# Fitting an antibody to ATP synthase subunit delta

A lysine projects from a helix of ATP synthase subunit delta from Actinomycetota, with hydrophobic residues beside it and acidic ones farther out. An antibody Fv is modelled against this site. All structures and verdicts here come from prediction rather than measurement.

Target: MRGEQVAREYGQALFEAAQGKGELEKVAQEIDVVGELFADPEFEGFFQSIKITSEEKKNVFNKVFLQGVSVLTRNFFWVMFDNNRENLFNEMRNEFERLLDEQSRRTVAKVITAVPLNDELKVKVQNRLTETLQKEVILETVVDPSIYGGMLIYANDQIIDASVKSRLNSLREKLIQTG

Starting antibody: VH: EVKLEESGGGLVQPGGSMKLSCAASGFSFRFLTMDWVRQSPEKGLEWVAEILNKVNGFAIHYAESVKGRFTVSRDDSKSSVYLQMNSLRAEDTGIYYCSGLGFDYWGQGTLVTVSA VL: QVVLTQSPGIMSASPGEKVTITCSASSSVDEMYWFQQKPGTSPKLWIYSTSKLASGVPARFRGSGSGTSYSLTISRMEAEDAATYYCQQQDPGSPTFGGGTKLEIK

Structure prediction before any mutation:
């Protein structure tokens, strides 16, 4: 129980630091790679040993990963080694991944329309995007009269597009399939 | 705890070829970064080549003095690293060591003599 | 390529004497490493990351320095410390070694 709370605190701190630096994806990948080392029986025994100093653990860590991990990820392991929390690494990783999944369940959708959306349409757009993206959607609405009709939707660096231009393209694709 | 053992050295004529082997035991080889270092009275210790682990993309680098003539390789299933030496010169004479986790662990070395 | 120059090339010290071996780099390096080698054996990592002692190295050894100037110090020489000591840099560029300092016991 107390170990679980410590692991959550470490995972949370790593997540917040990585998020603040815009490095979440990079840190997630690095944690997975280091996880392979910690799961290896010979190196797991090494890193879990109370006879091995924090400095020796850091030296071996550096020699395996060289410059292949960010300063943030390295500092996380340094703090872990210095405080003798190696036995909680898997729990720390599980918490980090839980937080990463939670963030990915939310997305901001930028909705560009020729005229202002009324409240009824905002609800319909939000509900449709939630179903399509399988995520909690936060709408940012923008009015741009230069689009001729419909709306342009940006989410997750994708265009989800119901404009007149998109409808014409969809019809063209259907005609190509029958030809 | 970590043991490295070189083999394959001997006498060879200039222009000849030789392949050195280094076998590792006592640890999971797939995580080791491996280097070759040679030692001679004239030049002392001289780094020759490195081959990194899978985590670091198996990257390979050579000293300028051996580039184009030497090829390093590894076989993680045999816990071994190799140094293929071609177009050997007298100045390649020396004791060849392999080292693991960079330069943290060293074998006992194997003597290579390039002499007419 | 970074050239490391060790000084002195050879020295003798009496038991109990303080010994200092220097390593000068042709350009700034991040950290210095030191290796001990006795006749008929391979080099052993002695000091890593400028000042950290490798496992089993006696506490009388100390590494220090930064930039282009580094040293290995033995606070009180013992007979077993007689060996050749090599400095090494690993960044920037390719690893390079110093020429060695042969330390003898008087």
């Amino acid at each position: 129980m107390r170990g679980e709370q410590v692991a959550r605190e470490y995972g949370q701190a790593l997540f917040e630091a990585a998020q603040g630096k815009g490095e979440l994806e990079k840190v997630a990948q690095e944690i997975d790679v280091v996880g392979e080392l910690f799961a290896d029986p010979e190196f797991e025994g090494f890193f879990q040993s109370i006879k091995i100093t924090s400095e020796e653990k850091k030296n071996v860590f550096n020699k395996v990963f060289l410059q292949g991990v960010s300063v943030l990820t390295r500092n996380f392991f340094w703090v872990m080694f210095d405080n003798n929390r190696e036995n909680l690494f898997n729990e720390m990783r599980n918490e980090f991944e839980r937080l990463l999944d939670e963030q990915s369940r939310r997305t901001v959708a930028k909705v560009i329309t020729a005229v202002p959306l009324n409240d009824e349409l905002k609800v319909k757009v939000q509900n449709r995007l939630t179903e399509t993206l399988q995520k909690e959607v936060i709408l940012e609405t923008v009015v741009d009269p230069s689009i001729y009709g419909g709306m342009l939707i940006y989410a997750n660096d994708q265009i989800i597009d119901a404009s007149v231009k998109s409808r014409l393209n969809s019809l063209r694709e259907k005609l190509i399939q029958t030809g | 705890e970590v043991k490295l053992e070189e083999s394959g050295g001997g006498l060879v004529q200039p222009g000849g070829s030789m392949k050195l082997s280094c076998a590792a035991s006592g640890f999971s080889f797939r995580f080791l970064t491996m280097d070759w270092v040679r030692q001679s009275p004239e030049k002392g210790l001289e780094w020759v080549a490195e081959i990194l682990n899978k985590v670091n993309g198996f990257a390979i680098h050579y000293a300028e003095s051996v580039k184009g003539r030497f090829t390093v390789s590894r076989d993680d299933s045999k816990s071994s690293v190799y140094l293929q030496m071609n177009s050997l010169r007298a100045e390649d004479t020396g004791i060849y060591y392999c080292s693991g986790l960079g330069f943290d662990y060293w074998g006992q070395g194997t003597l290579v003599t390039v002499s007419a | 390529q970074v050239v490391l120059t060790q000084s002195p090339g050879i020295m003798s010290a009496s038991p109990g004497e303080k010994v200092t071996i220097t390593c000068s780099a042709s350009s700034s390096v991040d950290e210095m490493y030191w290796f001990q080698q006795k006749p008929g054996t391979s080099p052993k990592l002695w000091i890593y990351s400028t000042s950290k002692l490798a496992s089993g190295v006696p506490a009388r050894f100390r590494g220090s320095g930064s930039g282009t100037s580094y040293s290995l110090t033995i606070s009180r020489m013992e007979a077993e410390d007689a060996a050749t000591y090599y400095c090494q840099q690993q960044d920037p560029g390719s690893p390079t070694f110093g020429g060695g300092t042969k330390l003898e016991i008087k």

Numbering is sequential along each chain. Antibody residues are marked heavy or light; all others belong to the target.

Initially, the lysine, K63, forms a salt bridge with heavy D104 and touches heavy L101. Heavy F31 lies among E36, L37, D40, F43 and V64, while CDR-H2 covers V33 and V64 through L66. The light chain meets E55, E56 and N59. Each candidate is built on, and compared with, the baseline, the best design so far.

## Light K52N

Does light K52N tend to improve or spoil predicted binding?

Result: It tends to improve it, and becomes the baseline. The CDR-L2 lysine forms a salt bridge with E55, which the shorter, neutral asparagine only brushes. Elsewhere, heavy R30 pairs with E36, light Y48 meets E56, and light Q90 hydrogen-bonds to K63. These gains may outweigh the lost bridge.

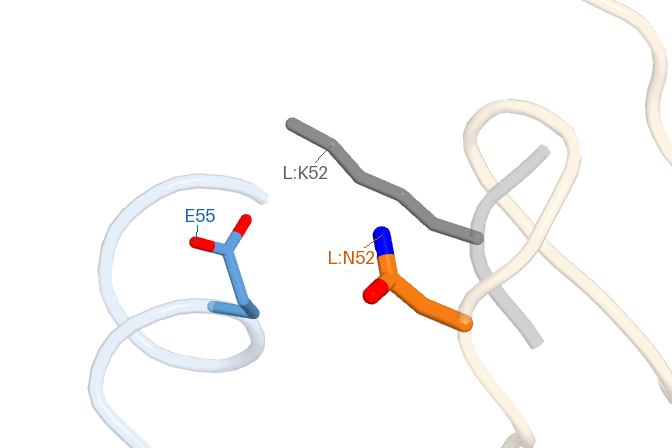
Light K52N beside E55, with the old side chain gray, the new one orange and target residues blue. Dashes in these pictures mark polar contacts in a single prediction; some don't hold up in repeat predictions, and the text doesn't count them.

## Heavy F31L and L32F, light N52F and Q90L

How would you characterise the binding outcome of these mutations?

Result: Greatly impaired predicted binding. The candidate cannot be placed reliably, so its contacts are unknown. Heavy F31L shrinks a well-surrounded side chain, and light Q90L removes a hydrogen-bond partner of K63. Heavy L32F and light N52F put rings where F43 and E55, respectively, are only grazed. Blame cannot be apportioned.

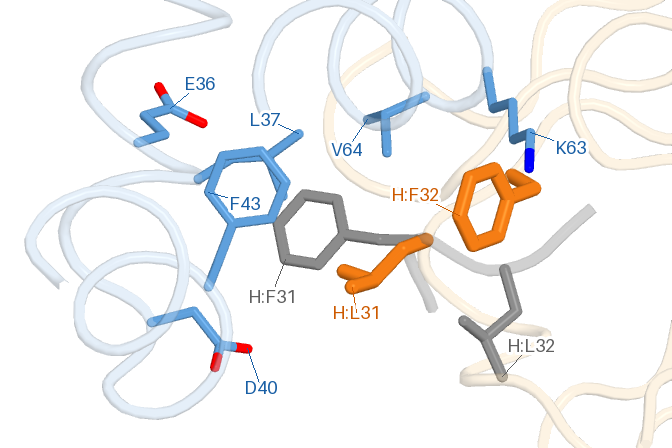
Heavy F31L and L32F with E36, L37, D40, F43, K63 and V64.

## Heavy T33S, L52G and V55L, light A54K

Can this combination be regarded as beneficial for engaging the target?

Result: No, it is predicted to be detrimental. Heavy S33 loses threonine's hydrogen bond to the K63 backbone, and heavy G52 has no side chain to cover L66. Heavy L55 retains V33 and F65. Light K54 adds a salt bridge with E56, though light Y48 loses that residue. The losses apparently outweigh the new bridge.

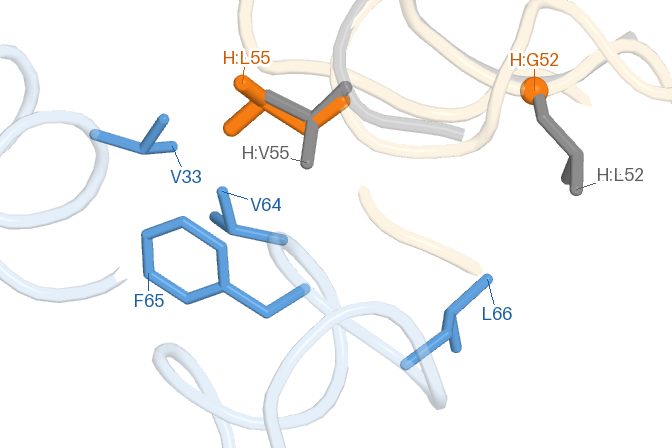
Heavy V55L and L52G with V33, V64, F65 and L66.

## Heavy L101E, light S55K

Does this pair tend to improve or spoil predicted binding?

Result: It tends to spoil it severely, leaving no dependable pose. Heavy L101, in CDR-H3, rests against K63, while light S55 skims E56. Both new charges look complementary, but a lysine's stem is hydrocarbon, and a glutamate confined against it could pay heavily for shedding water. Neither mutation is tested alone.

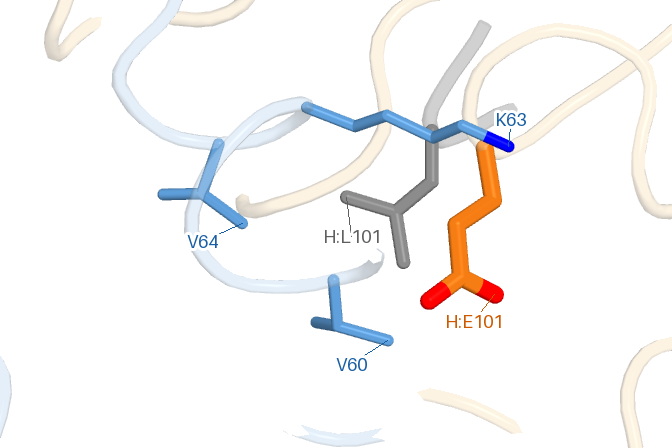
Heavy L101E with V60, K63 and V64.

## Heavy L52F

What is the binding outcome of heavy L52F?

Result: Impaired predicted binding. Leucine sits against L66, but phenylalanine finds no lasting contact. Heavy T33 and light Q90 lose their hydrogen bonds to K63, although heavy F27 gains a backbone bond to E42 and heavy L101 reaches V60. This CDR-H2 position seems to need a particular shape as well as hydrophobicity.

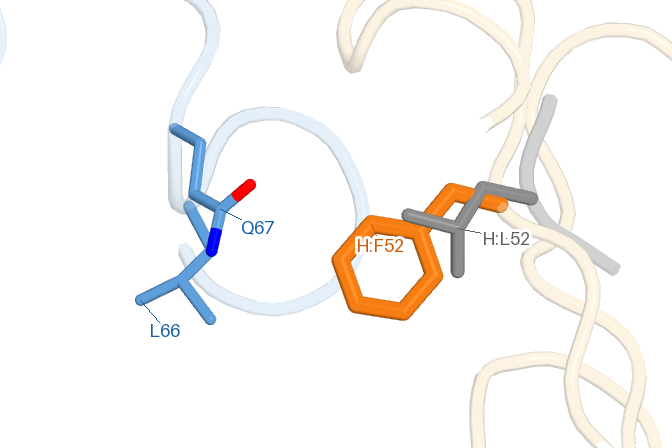
Heavy L52F with L66 and Q67.

## Heavy L52I and L101V

Can heavy L52I with L101V be considered beneficial?

Result: No, the pair is predicted to be highly detrimental, and its placement is uncertain. The leucines touch L66 and K63, respectively. Both replacements stay hydrophobic but branch closer to the backbone, and valine is shorter, so either could disturb the fit.

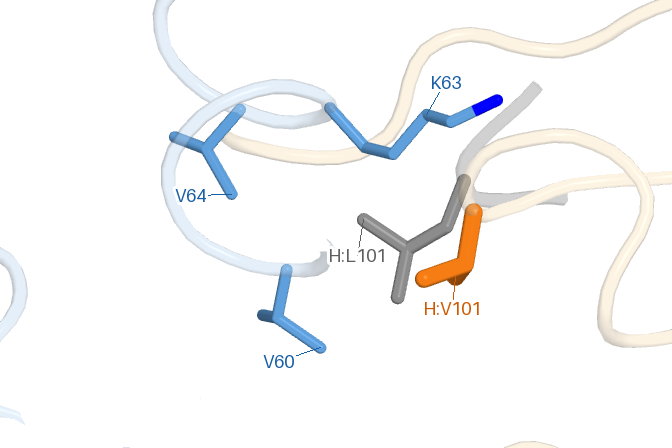
Heavy L101V, laid onto the earlier design's pose, with V60, K63 and V64.

## Heavy F27Y, L32V and L101D, light Y33W

Do these mutations tend to improve or spoil predicted binding?

Result: They tend to spoil it badly, and no trustworthy complex emerges. Heavy F27, against E42 and F43, gains a hydroxyl; heavy L32, grazing F43, shrinks; and light Y33, grazing K63, grows. Heavy L101D again puts an acid in place of hydrophobic contact with K63, making it one suspect among several.

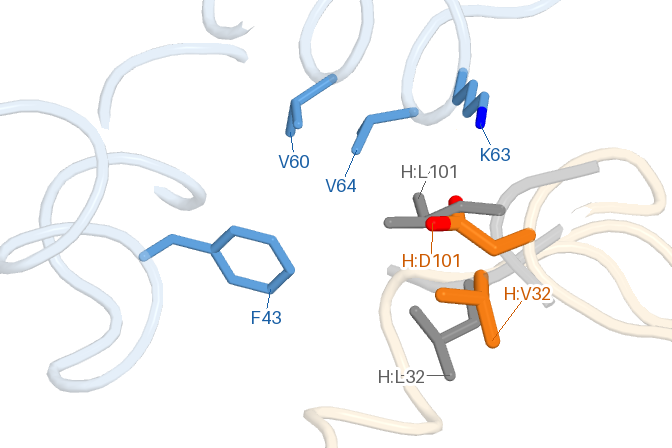
Heavy L101D and L32V with F43, V60, K63 and V64.

## Heavy F31Y and L101I, light Y48K and S55N

How does binding fare with this set?

Result: Predicted binding is greatly impaired, with the pose unresolved. Heavy F31Y brings a hydroxyl into a partly hydrophobic patch, and heavy L101I reshapes the side chain against K63. Light Y48K removes a framework ring spanning E55, E56 and N59, while light S55N alters a marginal contact with E56. Any of them could contribute.

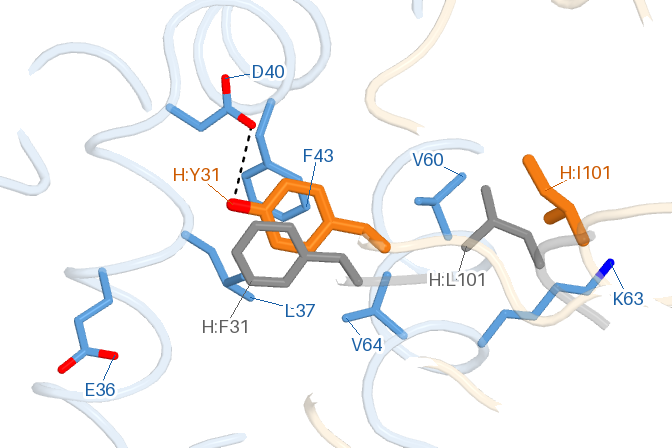
Heavy F31Y and L101I with E36, L37, D40, F43, V60, K63 and V64.

## Heavy R30I, light Q90E

Can this pair be regarded as beneficial for target engagement?

Result: Yes, it is predicted to be beneficial, and both mutations join the baseline. In CDR-L3, light Q90E turns a hydrogen bond with K63 into a salt bridge, adding charge with little change of shape. Heavy I30 gives up arginine's bridge to E36 without a replacement, and heavy T33 loses its bond to the K63 backbone. The new charge pair is a plausible cause, but is not isolated.

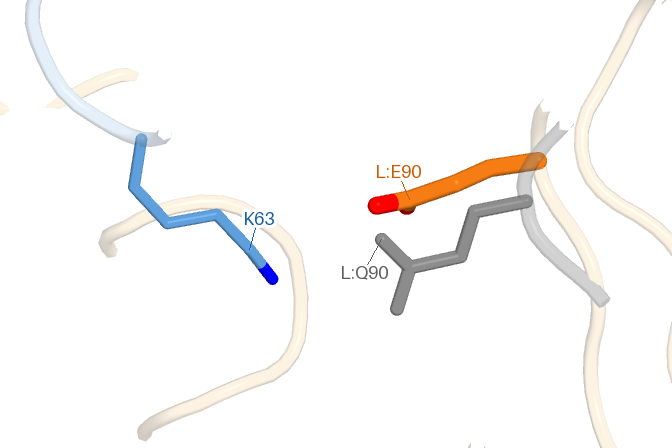
Light Q90E with K63.

## Heavy K54R and V55I, light M32I and Y48F

Does this combination tend to improve or spoil predicted binding?

Result: It tends to improve it, and all four mutations carry forward. Heavy R54 forms a salt bridge with E36, whereas the lysine has no stable partner. Heavy I55 keeps V33 and F65 covered with a larger side chain. Light F48 still spans E55, E56 and N59 but lacks tyrosine's hydrogen bond to the E56 backbone. Light position 32 stays clear of the target.

Meanwhile, heavy T33 regains the K63 backbone and light Y33 settles against K63, though heavy S28 loses a backbone bond to E42. Credit belongs to the set.

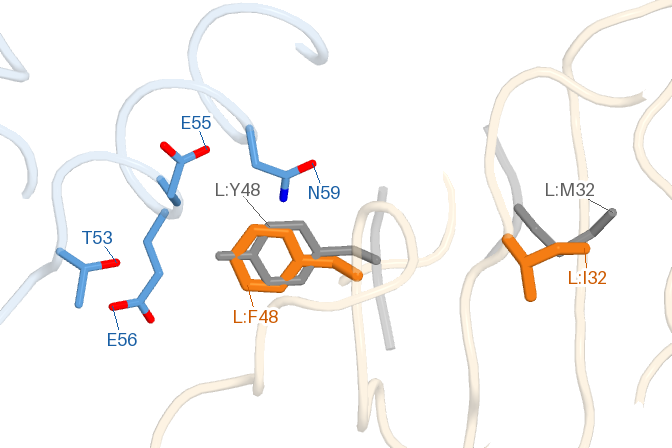
Light Y48F and M32I with T53, E55, E56 and N59.

## Heavy F31M, T33E, L101Y and D104H

How would you describe the binding outcome here?

Result: Severely impaired predicted binding, without a credible pose. Heavy F31 loses its ring, while heavy T33, L101 and D104, all touching K63, change in size or charge. Disturbing so much of the site at once plausibly undoes the fit, but singles out no mutation.

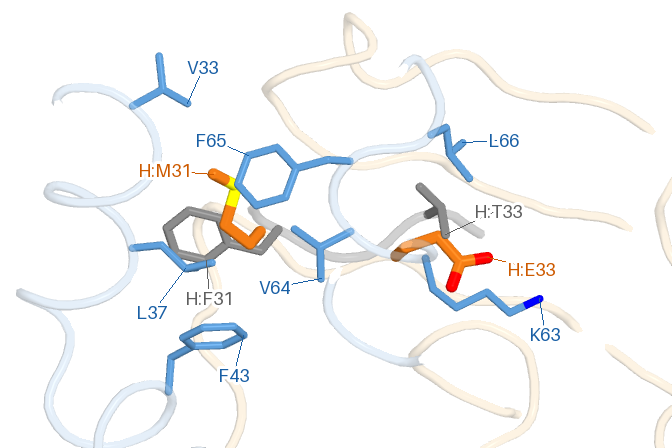
Heavy F31M and T33E with V33, L37, F43, K63, V64, F65 and L66.

## Heavy N53K

Is heavy N53K beneficial for engaging the target?

Result: No, it is predicted to be very detrimental, and the antibody's position becomes uncertain. This CDR-H2 asparagine hydrogen-bonds to the V64 backbone. Such a bond demands precise reach, which a long, charged lysine probably cannot supply in the same space.

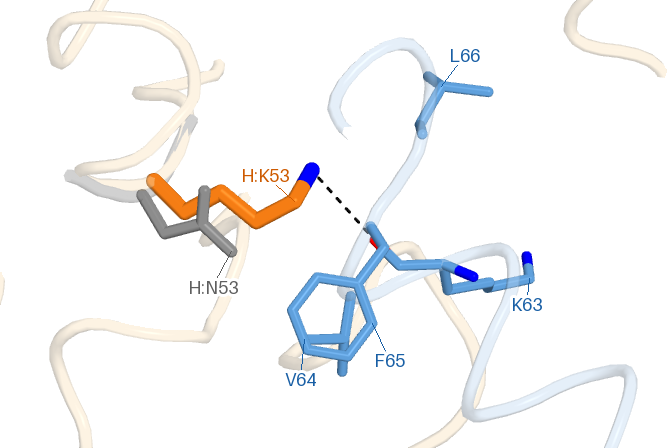
Heavy N53K with K63, V64, F65 and L66.

## Heavy L52H

Does heavy L52H tend to improve or spoil predicted binding?

Result: It tends to spoil it. Histidine keeps leucine's contact with L66, while heavy T33 loses its bond to the K63 backbone. The contacts explain little, since an earlier improvement loses that bond too. As with phenylalanine, a flat ring may suit L66 less well than leucine does.

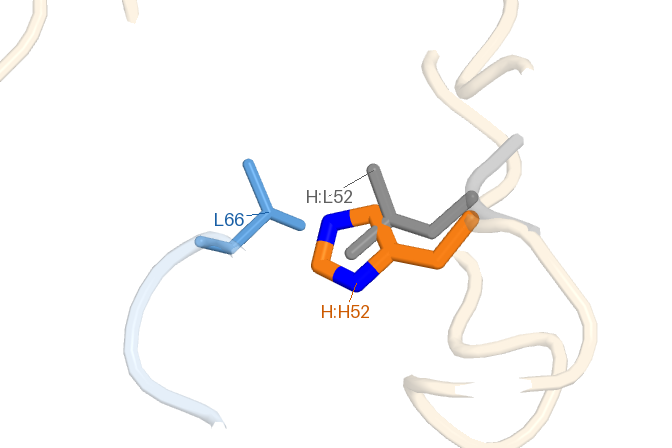
Heavy L52H with L66.

## Heavy G26N and S28M

What binding outcome follows from these CDR-H1 mutations?

Result: Greatly impaired predicted binding. Heavy position 26 only skims E42 either way. Heavy M28 touches E42 and F43 but cannot reproduce serine's hydrogen bonds to D40 and E42. Heavy F27 also loses E42, and heavy T33 its K63 bond. Depriving the acids of a hydroxyl partner may be costly, though replacing glycine could also strain the loop.

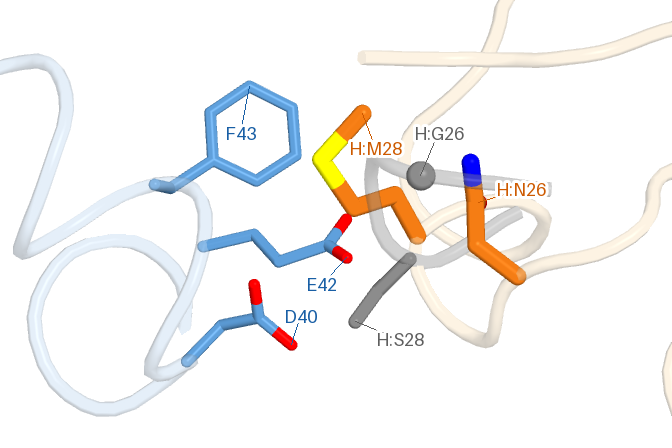
Heavy S28M and G26N with D40, E42 and F43.

## Heavy F31L

Can heavy F31L alone be regarded as beneficial?

Result: No, it is predicted to be strongly detrimental. Leucine retains L37, F43 and V64 but misses E36 and D40. Heavy F27 loses E42, and heavy T33 its K63 bond. Phenylalanine's broad, nonpolar ring seems to fill this patch especially well, consistent with the poor showing of the methionine and tyrosine candidates.

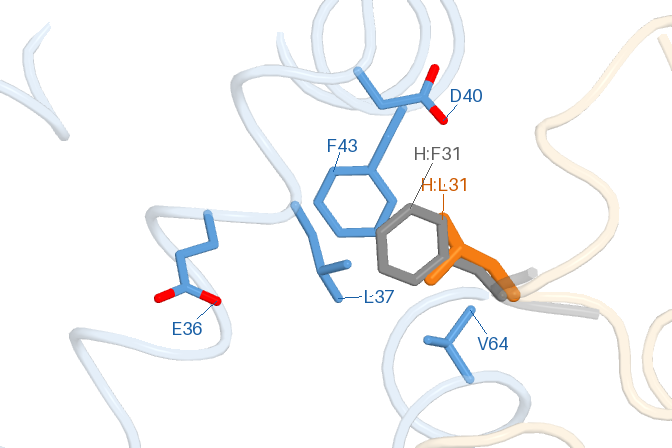
Heavy F31L with E36, L37, D40, F43 and V64.

## Heavy L101W

Does heavy L101W tend to improve or spoil predicted binding?

Result: It tends to spoil it greatly. Tryptophan extends leucine's contact with K63 to F43 and V64. Heavy S28 regains a backbone bond to E42, while heavy T33 loses its K63 bond. These contacts do not explain so large a drop. Every candidate replacing this leucine fares much worse, suggesting a strict shape requirement, although only tryptophan is tested alone.

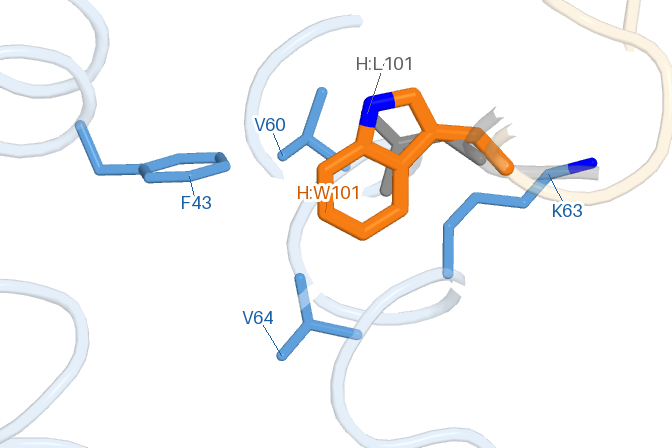
Heavy L101W with F43, V60, K63 and V64.

## Heavy D104Y

How would you characterise the binding outcome of heavy D104Y?

Result: Essentially unchanged predicted binding, so the baseline stays. Tyrosine gives up aspartate's salt bridge with K63, but still hydrogen-bonds to N59 and lies against N59, V60 and K63. Heavy F27 loses F43 and F46, and heavy T33 its K63 bond. The ring's added surface may offset these losses.

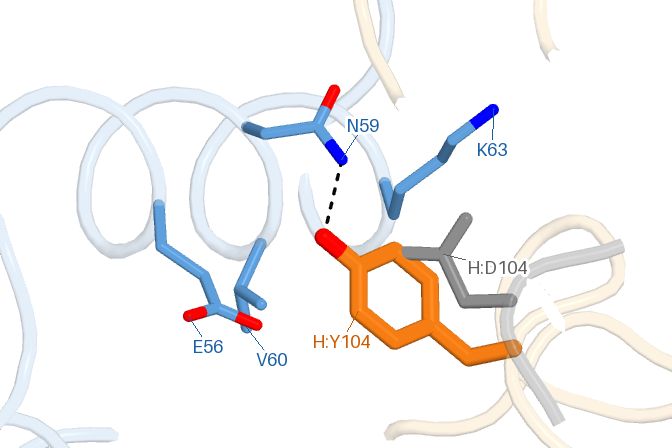
Heavy D104Y with E56, N59, V60 and K63.

## The final design

The best design carries heavy R30I, K54R and V55I with light M32I, Y48F, K52N and Q90E. It is predicted to bind far better than the starting antibody, with a confidently modelled interface.

Final antibody: VH: EVKLEESGGGLVQPGGSMKLSCAASGFSFIFLTMDWVRQSPEKGLEWVAEILNRINGFAIHYAESVKGRFTVSRDDSKSSVYLQMNSLRAEDTGIYYCSGLGFDYWGQGTLVTVSA VL: QVVLTQSPGIMSASPGEKVTITCSASSSVDEIYWFQQKPGTSPKLWIFSTSNLASGVPARFRGSGSGTSYSLTISRMEAEDAATYYCQQEDPGSPTFGGGTKLEIK

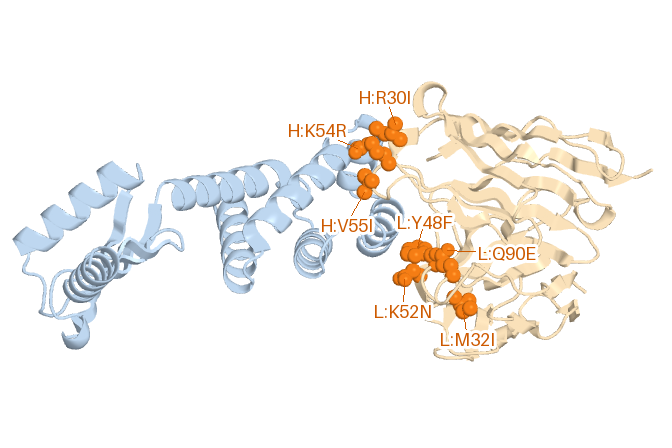
The whole final complex, with the target pale blue, the antibody pale orange and side chains that differ from the start as orange spheres.

## What this target wants

Around K63, the predictions favor leucine at heavy 101 and an acidic partner at light 90, though the latter is only tested in combination. Heavy 104 accepts aspartate or tyrosine, both of which hydrogen-bond to N59.

The hydrophobic surface favors particular shapes: phenylalanine at heavy 31 against L37, F43 and V64, and leucine at heavy 52 against L66. Heavy N53 and N56 bond to the V64 backbone, and heavy I55 covers V33 and F65. Toward the edges, the best model places heavy S28 by D40 and E42, heavy R54 by E36, and light F48 across E55, E56 and N59, with asparagine preferred to lysine at light 52.

The predictions argue against shrinking heavy F31, putting rings at heavy 52, enlarging heavy L101 or placing lysine at heavy 53. Extra contacts and opposite charges do not reliably help; the favored designs keep the closely fitting side chains and adjust those around them.